# Designing an antibody Fv against a Hymenobacter carrier domain-containing protein

The target was a carrier domain-containing protein from Hymenobacter, or possibly one domain of it. The site combined helices and loops, with basic, acidic and nonpolar side chains.

Target sequence: MKTDELQEQVFALVRKQVWHLRQPVLTPATHLTHDLGLDSVERVQLGIRLEYGLRIEIRDTEIGQWDTLADVLACVGRYLPAAAWPATLPLSHRQSA

Starting Fv: VH: EVQLQESGAELMKPGASVKISCKATGYTFNGGEIEWIKQRPGHSLEWIGEIMPKYGITYYNEKVKGKVTFTADASSNTAYMQLSSLTSEDSAVYYCARDELPLDYWGQGTTLTVSS VL: DIELTQSPATLSVTPGDSVSLSCRASQSVENSLHWYQQKSHESPRLLIKYASQKASGIPSRFSGSGSGTDFTLSINSVETEDFGVYFCQQGAYPPLTFGGGTKLDIK

Backbone model:
Amino acid sequence: MKTDELQEQVFALVRKQVWHLRQPVLTPATHLTHDLGLDSVERVQLGIRLEYGLRIEIRDTEIGQWDTLADVLACVGRYLPAAAWPATLPLSHRQSA
Amino acid sequence: EVQLQESGAELMKPGASVKISCKATGYTFNGGEIEWIKQRPGHSLEWIGEIMPKYGITYYNEKVKGKVTFTADASSNTAYMQLSSLTSEDSAVYYCARDELPLDYWGQGTTLTVSS
Amino acid sequence: DIELTQSPATLSVTPGDSVSLSCRASQSVENSLHWYQQKSHESPRLLIKYASQKASGIPSRFSGSGSGTDFTLSINSVETEDFGVYFCQQGAYPPLTFGGGTKLDIK
């Protein structure tokens, strides 16, 4: 998956999480707490949304360390394979039912 | 093979409630969100809302607030949509769809007819 | 809500013709624009995701292009099985919204 494709997919999922807010333009510099108003519970919910949307498993300790969307992108990118993330490439096995 | 099987057609009277089911086979609900879509005859598709079945986290289009309730039973791989206080405006085909960025598998649709 | 305007509403063609269907968004949706085909009495089928990526199993005659507000679905050499209604859908900003559809009819 190219970096710009990853950012657009992540930002679409973030917008779903914060739909009830007046949505600012999202950038990598956008703060989860200060700009988007996410508390610790909402940050975990965002993490869950990213895991299912991108078919990855993110460690809970990393979710707690996110300050900006750049942190989210860097984190998510570490869990994705270097190859493209399209429907034509099989995802790794899923661990849970 | 991923499939979403919806419950059968419903003929209902105004004021009643109905519950439509969406059973997934070929994957486990842990793999995504289920979106619910309405299509009235002669109209486009309308997003009703979504559920994350494993956690029961729901999100509704404001236009259907108070009309619709989503639930899910992860052990049976089945999502549900309940519509209450039915009117003729609720007559439509209702789809469930798996959201894997974007909606890659759709149920066959449930036709709801509300006759006055 | 983001409004998606599809044109034309109906497009009458002969098999073998090449066609383009337009979808215009009321504000930029970047590349989060998807295309579906719905044949009579069937559920929608995903054709194109993220403006230009063909979904699994979609014939090579289908292609998508565009970004921001203006998007095009192209069908090169229409086949008889392609007749039906085509919808665009944006996924960038909730609520998810669909265009009004373009009906592809036999001439």

Every gain, loss or lack of change in binding described here was estimated by computation rather than measured, as were the structures. Binder residues carry the label VH or VL and are numbered sequentially along each chain; unlabelled residues belong to the target.

Each candidate was compared with its parent sequence, the best design up to that point. The first parent was the starting Fv, which could not be placed reliably on the target.

## VH M52L and I57L

Two leucine substitutions in CDR-H2, VH M52L and I57L, left predicted binding about the same. Both positions stayed hydrophobic, and neither design had a dependable pose from which to read contacts. The parent sequence was retained.

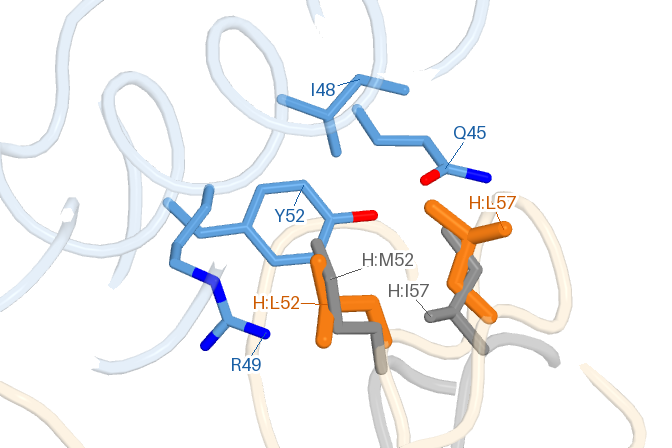
VH M52L and I57L, with old side chains in gray, new ones in orange, and target Q45, I48, R49 and Y52 in blue. In every panel, a dashed line is a polar contact in that particular model; some don't hold up in repeat predictions, and the text doesn't count them.

## VL P94Q and P95V

VL P94Q and P95V in CDR-L3 were predicted to weaken binding and were dropped. Removing adjacent prolines may have loosened the loop, but the placement was uncertain before and after, so contacts offered no explanation.

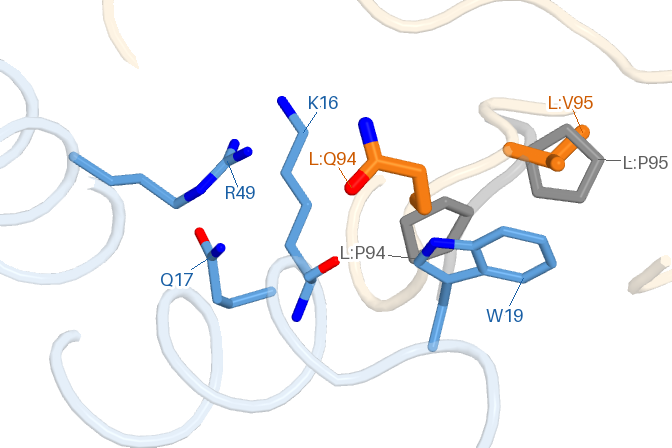
VL P94Q and P95V, with the old binder laid onto the new pose beside target K16, Q17, W19 and R49.

## VH L101T

VH L101T made little difference to predicted binding. With a smaller, polar side chain in CDR-H3, the Fv still lacked a well-defined position on the target. The leucine stayed.

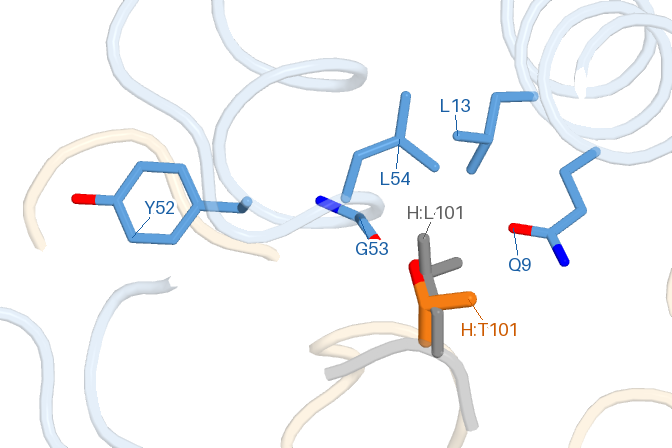
VH L101T with target Q9, L13, Y52, G53 and L54.

## VH E100S

The neighboring substitution, VH E100S, was predicted to strengthen binding, and this candidate became the parent sequence. The Fv now adopted a credible pose, in which VH S100 only grazed target G53 and R55. Such light contact suggested that the benefit came from removing glutamate's bulk or charge, even with an arginine nearby.

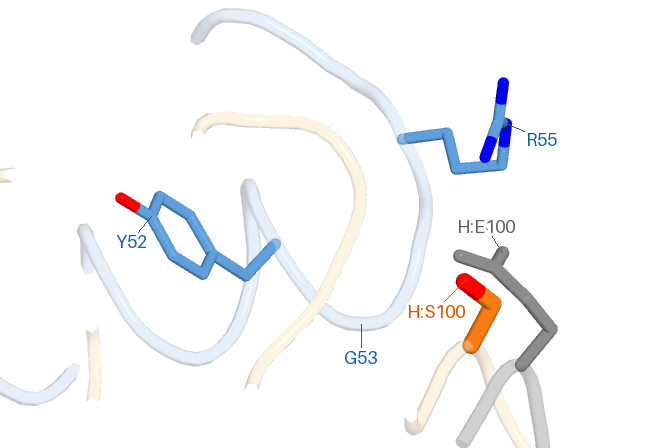
VH E100S with target Y52, G53 and R55.

## VH N30L and VL A92Y

Combining VH N30L with VL A92Y had an essentially neutral predicted effect, and neither was kept. In CDR-H1, VH N30 had brushed target Y52, whereas the leucine hydrogen-bonded to it through its backbone. In CDR-L3, VL A92's backbone hydrogen bond to R15 gave way to tyrosine packing.

The pose shifted: VL E30 left E8 for a salt bridge with R15, VL Y93 hydrogen-bonded to the backbones of W19 and L21, and VL P94 lost its packing on R15. New contacts thus did not guarantee a net gain.

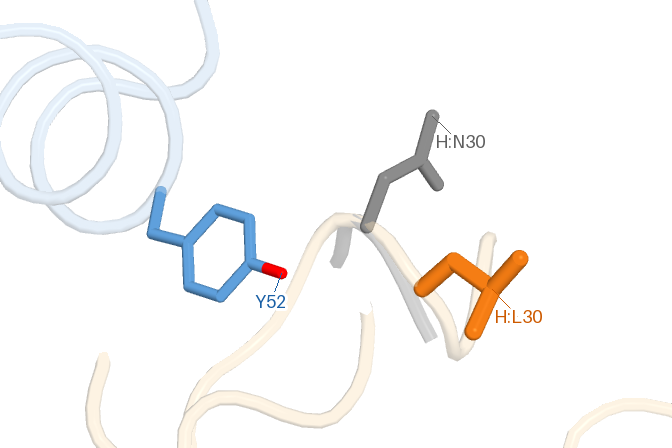
VH N30L with target Y52.

## VH F29P and VL Q53Y

With VH F29P and VL Q53Y, predicted binding hardly moved, so the parent sequence stood. VH F29's backbone hydrogen bond to target Y52 disappeared, and the proline made no lasting contact. In CDR-L2, VL position 53 traded packing on T88 for a hydrogen bond to E5. The losses and gain may have cancelled.

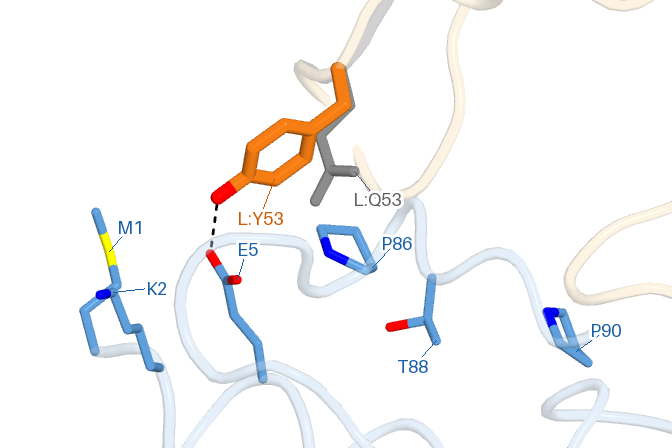
VL Q53Y with target residues including E5, T88 and P90.

## VH F29Y and VL P95Y

The candidate carrying VH F29Y and VL P95Y was predicted to bind more weakly and was set aside. In the parent sequence, VH F29's backbone bonded to Y52 and VL P95 rested against W19; the candidate had no reliable pose. Tyrosine may have distorted CDR-L3 beside W19, although the two substitutions could not be judged separately.

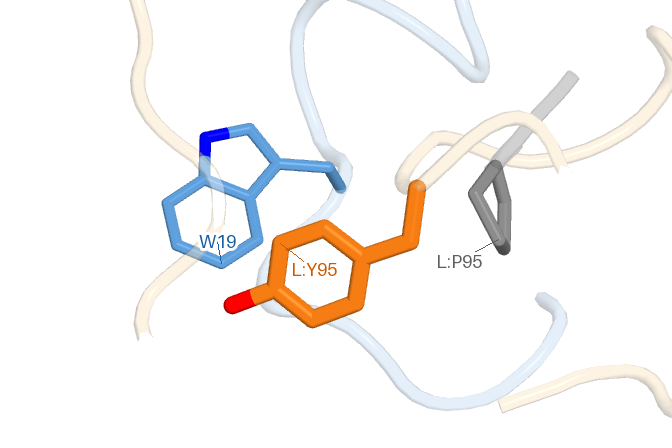
VL P95Y with target W19.

## VL S32I and A92Y

Together, VL S32I and A92Y strengthened predicted binding, and both were carried forward. VL S32 in CDR-L1 had made no persistent contact, whereas isoleucine packed against E8 and A12, one helical turn apart. VL Y92 both packed against and hydrogen-bonded to R15, where alanine had offered only a backbone bond.

As the pose adjusted, VH L101 moved off G53 and onto A12, VL Y93 bonded to the backbones of W19 and R22, and VL P94 left R15. Since VL A92Y had appeared in a neutral pair, the isoleucine's nonpolar packing was a plausible contributor, but neither substitution was tested alone.

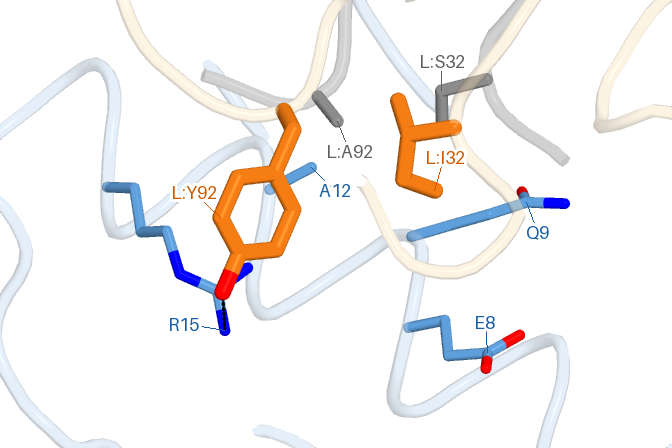
VL S32I and A92Y with target E8, Q9, A12 and R15.

## VH Y55F and I57N

VH Y55F and I57N were predicted to strengthen binding and entered the parent sequence. VH Y55 had packed only on I48, but phenylalanine lay across V41, V44, Q45 and I48. Losing the hydroxyl probably suited this largely hydrophobic helical patch, because burying an unpaired polar group is costly. VH N57 merely skimmed Q45, against which the isoleucine had packed; its share in the outcome was unresolved.

In the shifted pose, VH Y27, VH M52 and VH L101 gained packing on Y52, Q45 and K16, respectively, and VL E30 moved away from the like-charged E8. VH E50 lost its salt bridge to R49, and VH L101 left Q9.

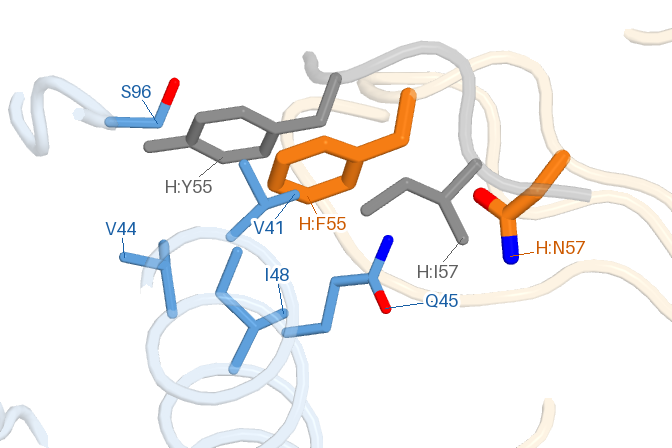
VH Y55F and I57N with target V41, V44, Q45, I48 and S96.

## VH E33Y

On its own, VH E33Y was predicted to weaken binding greatly, and it was rejected. This CDR-H1 glutamate had formed salt bridges with both K16 and R49. With a neutral aromatic ring there, the Fv could no longer be placed reliably, suggesting that the charge pairing helped to anchor it.

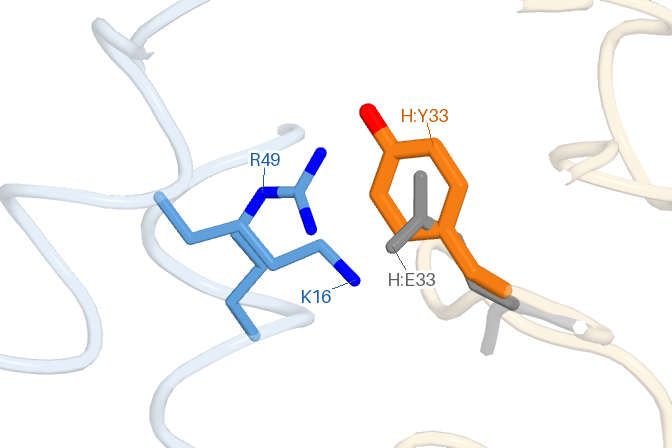
VH E33Y, with the variant laid onto the parent's pose beside target K16 and R49.

## VH F55V and VL L96S

VH F55V with VL L96S produced a large drop in predicted binding, and neither was kept. Valine touched Q45 but lost the ring's contacts with V41, V44 and I48, while serine gave up VL L96's packing on W19. Contacts with Y52, K16 and Q23 were also lost elsewhere, although VH N57 gained a hydrogen bond to Q45. Both substitutions removed nonpolar surface, so either could have contributed.

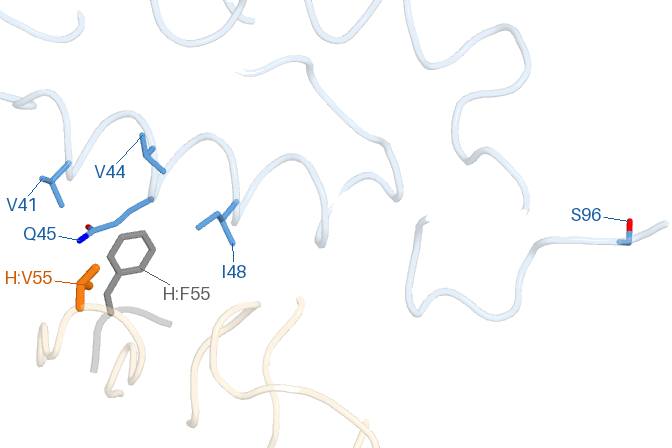
VH F55V with target V41, V44, Q45, I48 and S96.

## VH G26P and F55Y

For VH G26P and F55Y, the prediction was weaker binding, which left the parent sequence in place. Proline lost the faint contacts of VH G26 with A87 and T88. The restored tyrosine packed on Q45 and I48 but missed V41 and V44, and VH M52 came away from I48. This fitted a preference for a ring without a hydroxyl, though the proline may also have had a cost.

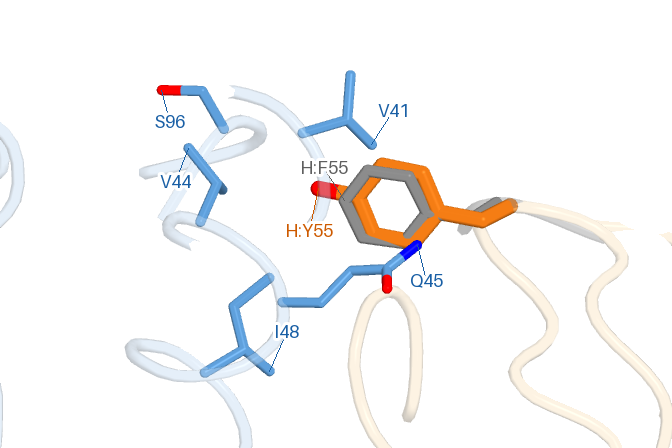
VH F55Y with target V41, V44, Q45, I48 and S96.

## VH P102A and VL A55E

VH P102A in CDR-H3 and VL A55E in CDR-L2 were predicted to strengthen binding, and both were adopted. Neither position consistently touched the target before or after, so the effect was presumably indirect, perhaps through loop shape. Elsewhere, VH E33 and VH M52 gained packing on R49, and VH E50 recovered its salt bridge to it. In exchange, K16 lost a salt bridge with VH D99 and packing with VH L101, and VL Y92 left Q23.

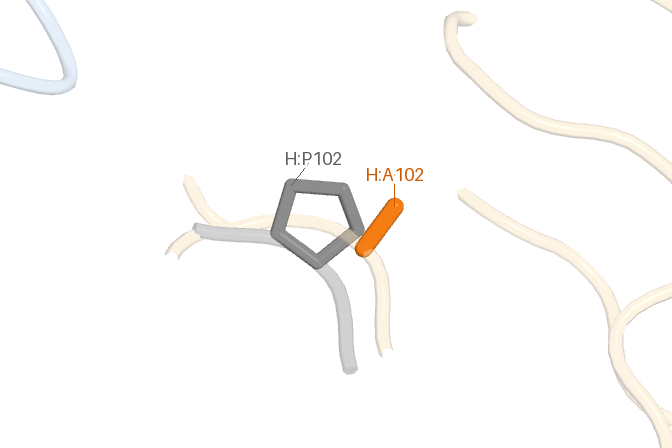
VH P102A, with no target residue near enough to be drawn.

## VH G31N and E33Y

Pairing VH G31N with VH E33Y sharply weakened predicted binding, and the candidate was discarded. VH G31 had lightly touched I48 and Y52, while VH E33 had packed against R49 and formed a salt bridge with it. No trustworthy pose remained. Loss of the acid probably mattered, and asparagine may have added crowding where glycine had fitted.

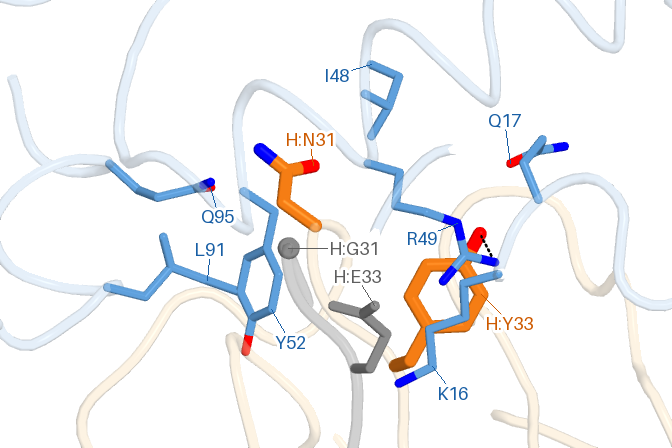
VH G31N and E33Y with target residues including K16, I48, R49 and Y52.

## VH E33Y in the updated parent sequence

Tested alone in this background, VH E33Y was predicted to weaken binding, and glutamate was retained. The tyrosine still packed on R49 and hydrogen-bonded to Q17 and the backbone of Q45, but the salt bridge was gone. Other hydrogen bonds appeared, while VH M52, VH K54 and VH F55 lost contacts with R49, R94 and I48, respectively. Neutral hydrogen bonds apparently could not make up for these losses. The larger drop in the preceding candidate suggested an added cost from VH G31N.

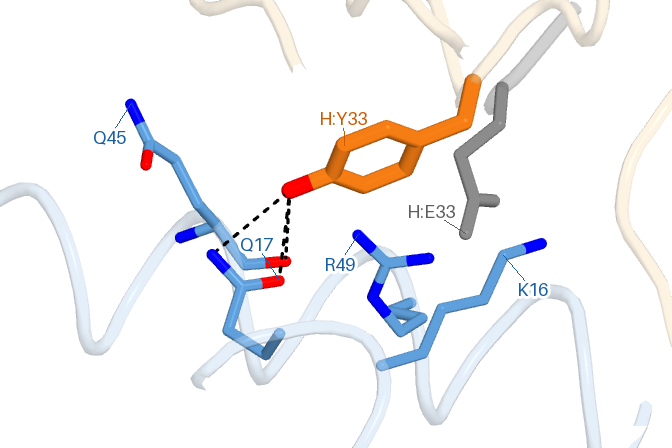
VH E33Y with target K16, Q17, Q45 and R49.

## The final design and the target's preferences

The best design carried VH Y55F, I57N, E100S and P102A, with VL S32I, A55E and A92Y. It had a confidently modelled interface and was predicted to bind far more strongly than the starting Fv.

Final Fv: VH: EVQLQESGAELMKPGASVKISCKATGYTFNGGEIEWIKQRPGHSLEWIGEIMPKFGNTYYNEKVKGKVTFTADASSNTAYMQLSSLTSEDSAVYYCARDSLALDYWGQGTTLTVSS VL: DIELTQSPATLSVTPGDSVSLSCRASQSVENILHWYQQKSHESPRLLIKYASQKESGIPSRFSGSGSGTDFTLSINSVETEDFGVYFCQQGYYPPLTFGGGTKLDIK

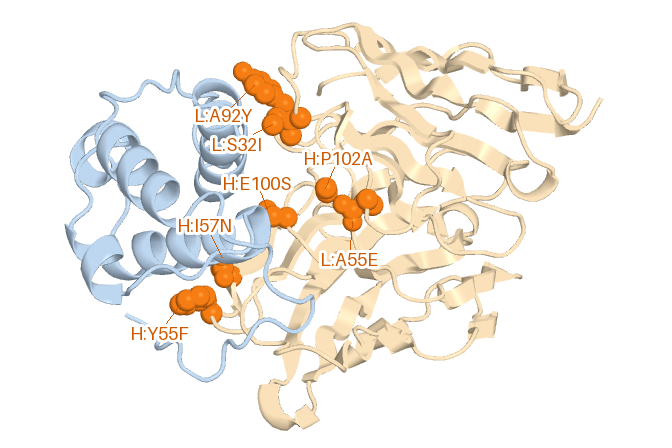
The final complex, with the target in pale blue, the binder in pale orange and side chains that differ from the start as orange spheres.

The predictions favored acidic side chains facing the target's basic residues: VH E33, E35 and E50 around target K16 and R49, and VH D104 opposite R55. Of these acids, only VH E33 was tested by substitution.

They also favored nonpolar packing on the helices, with VH F55 across V41, V44 and I48, VH M52 alongside it, and VL I32 and VH L101 around A12. Aromatic VL Y92 and VL Y93 lay against R15, while VH W47, VH Y59 and VL P94 packed on W19. At VH position 100, a small neutral serine was preferred to glutamate.

The clearest change to avoid was tyrosine in place of VH E33. The predictions also disfavored candidates with valine or tyrosine at VH position 55, serine at VL position 96, asparagine at VH position 31 or a replacement for VL P95, although that evidence came from paired substitutions.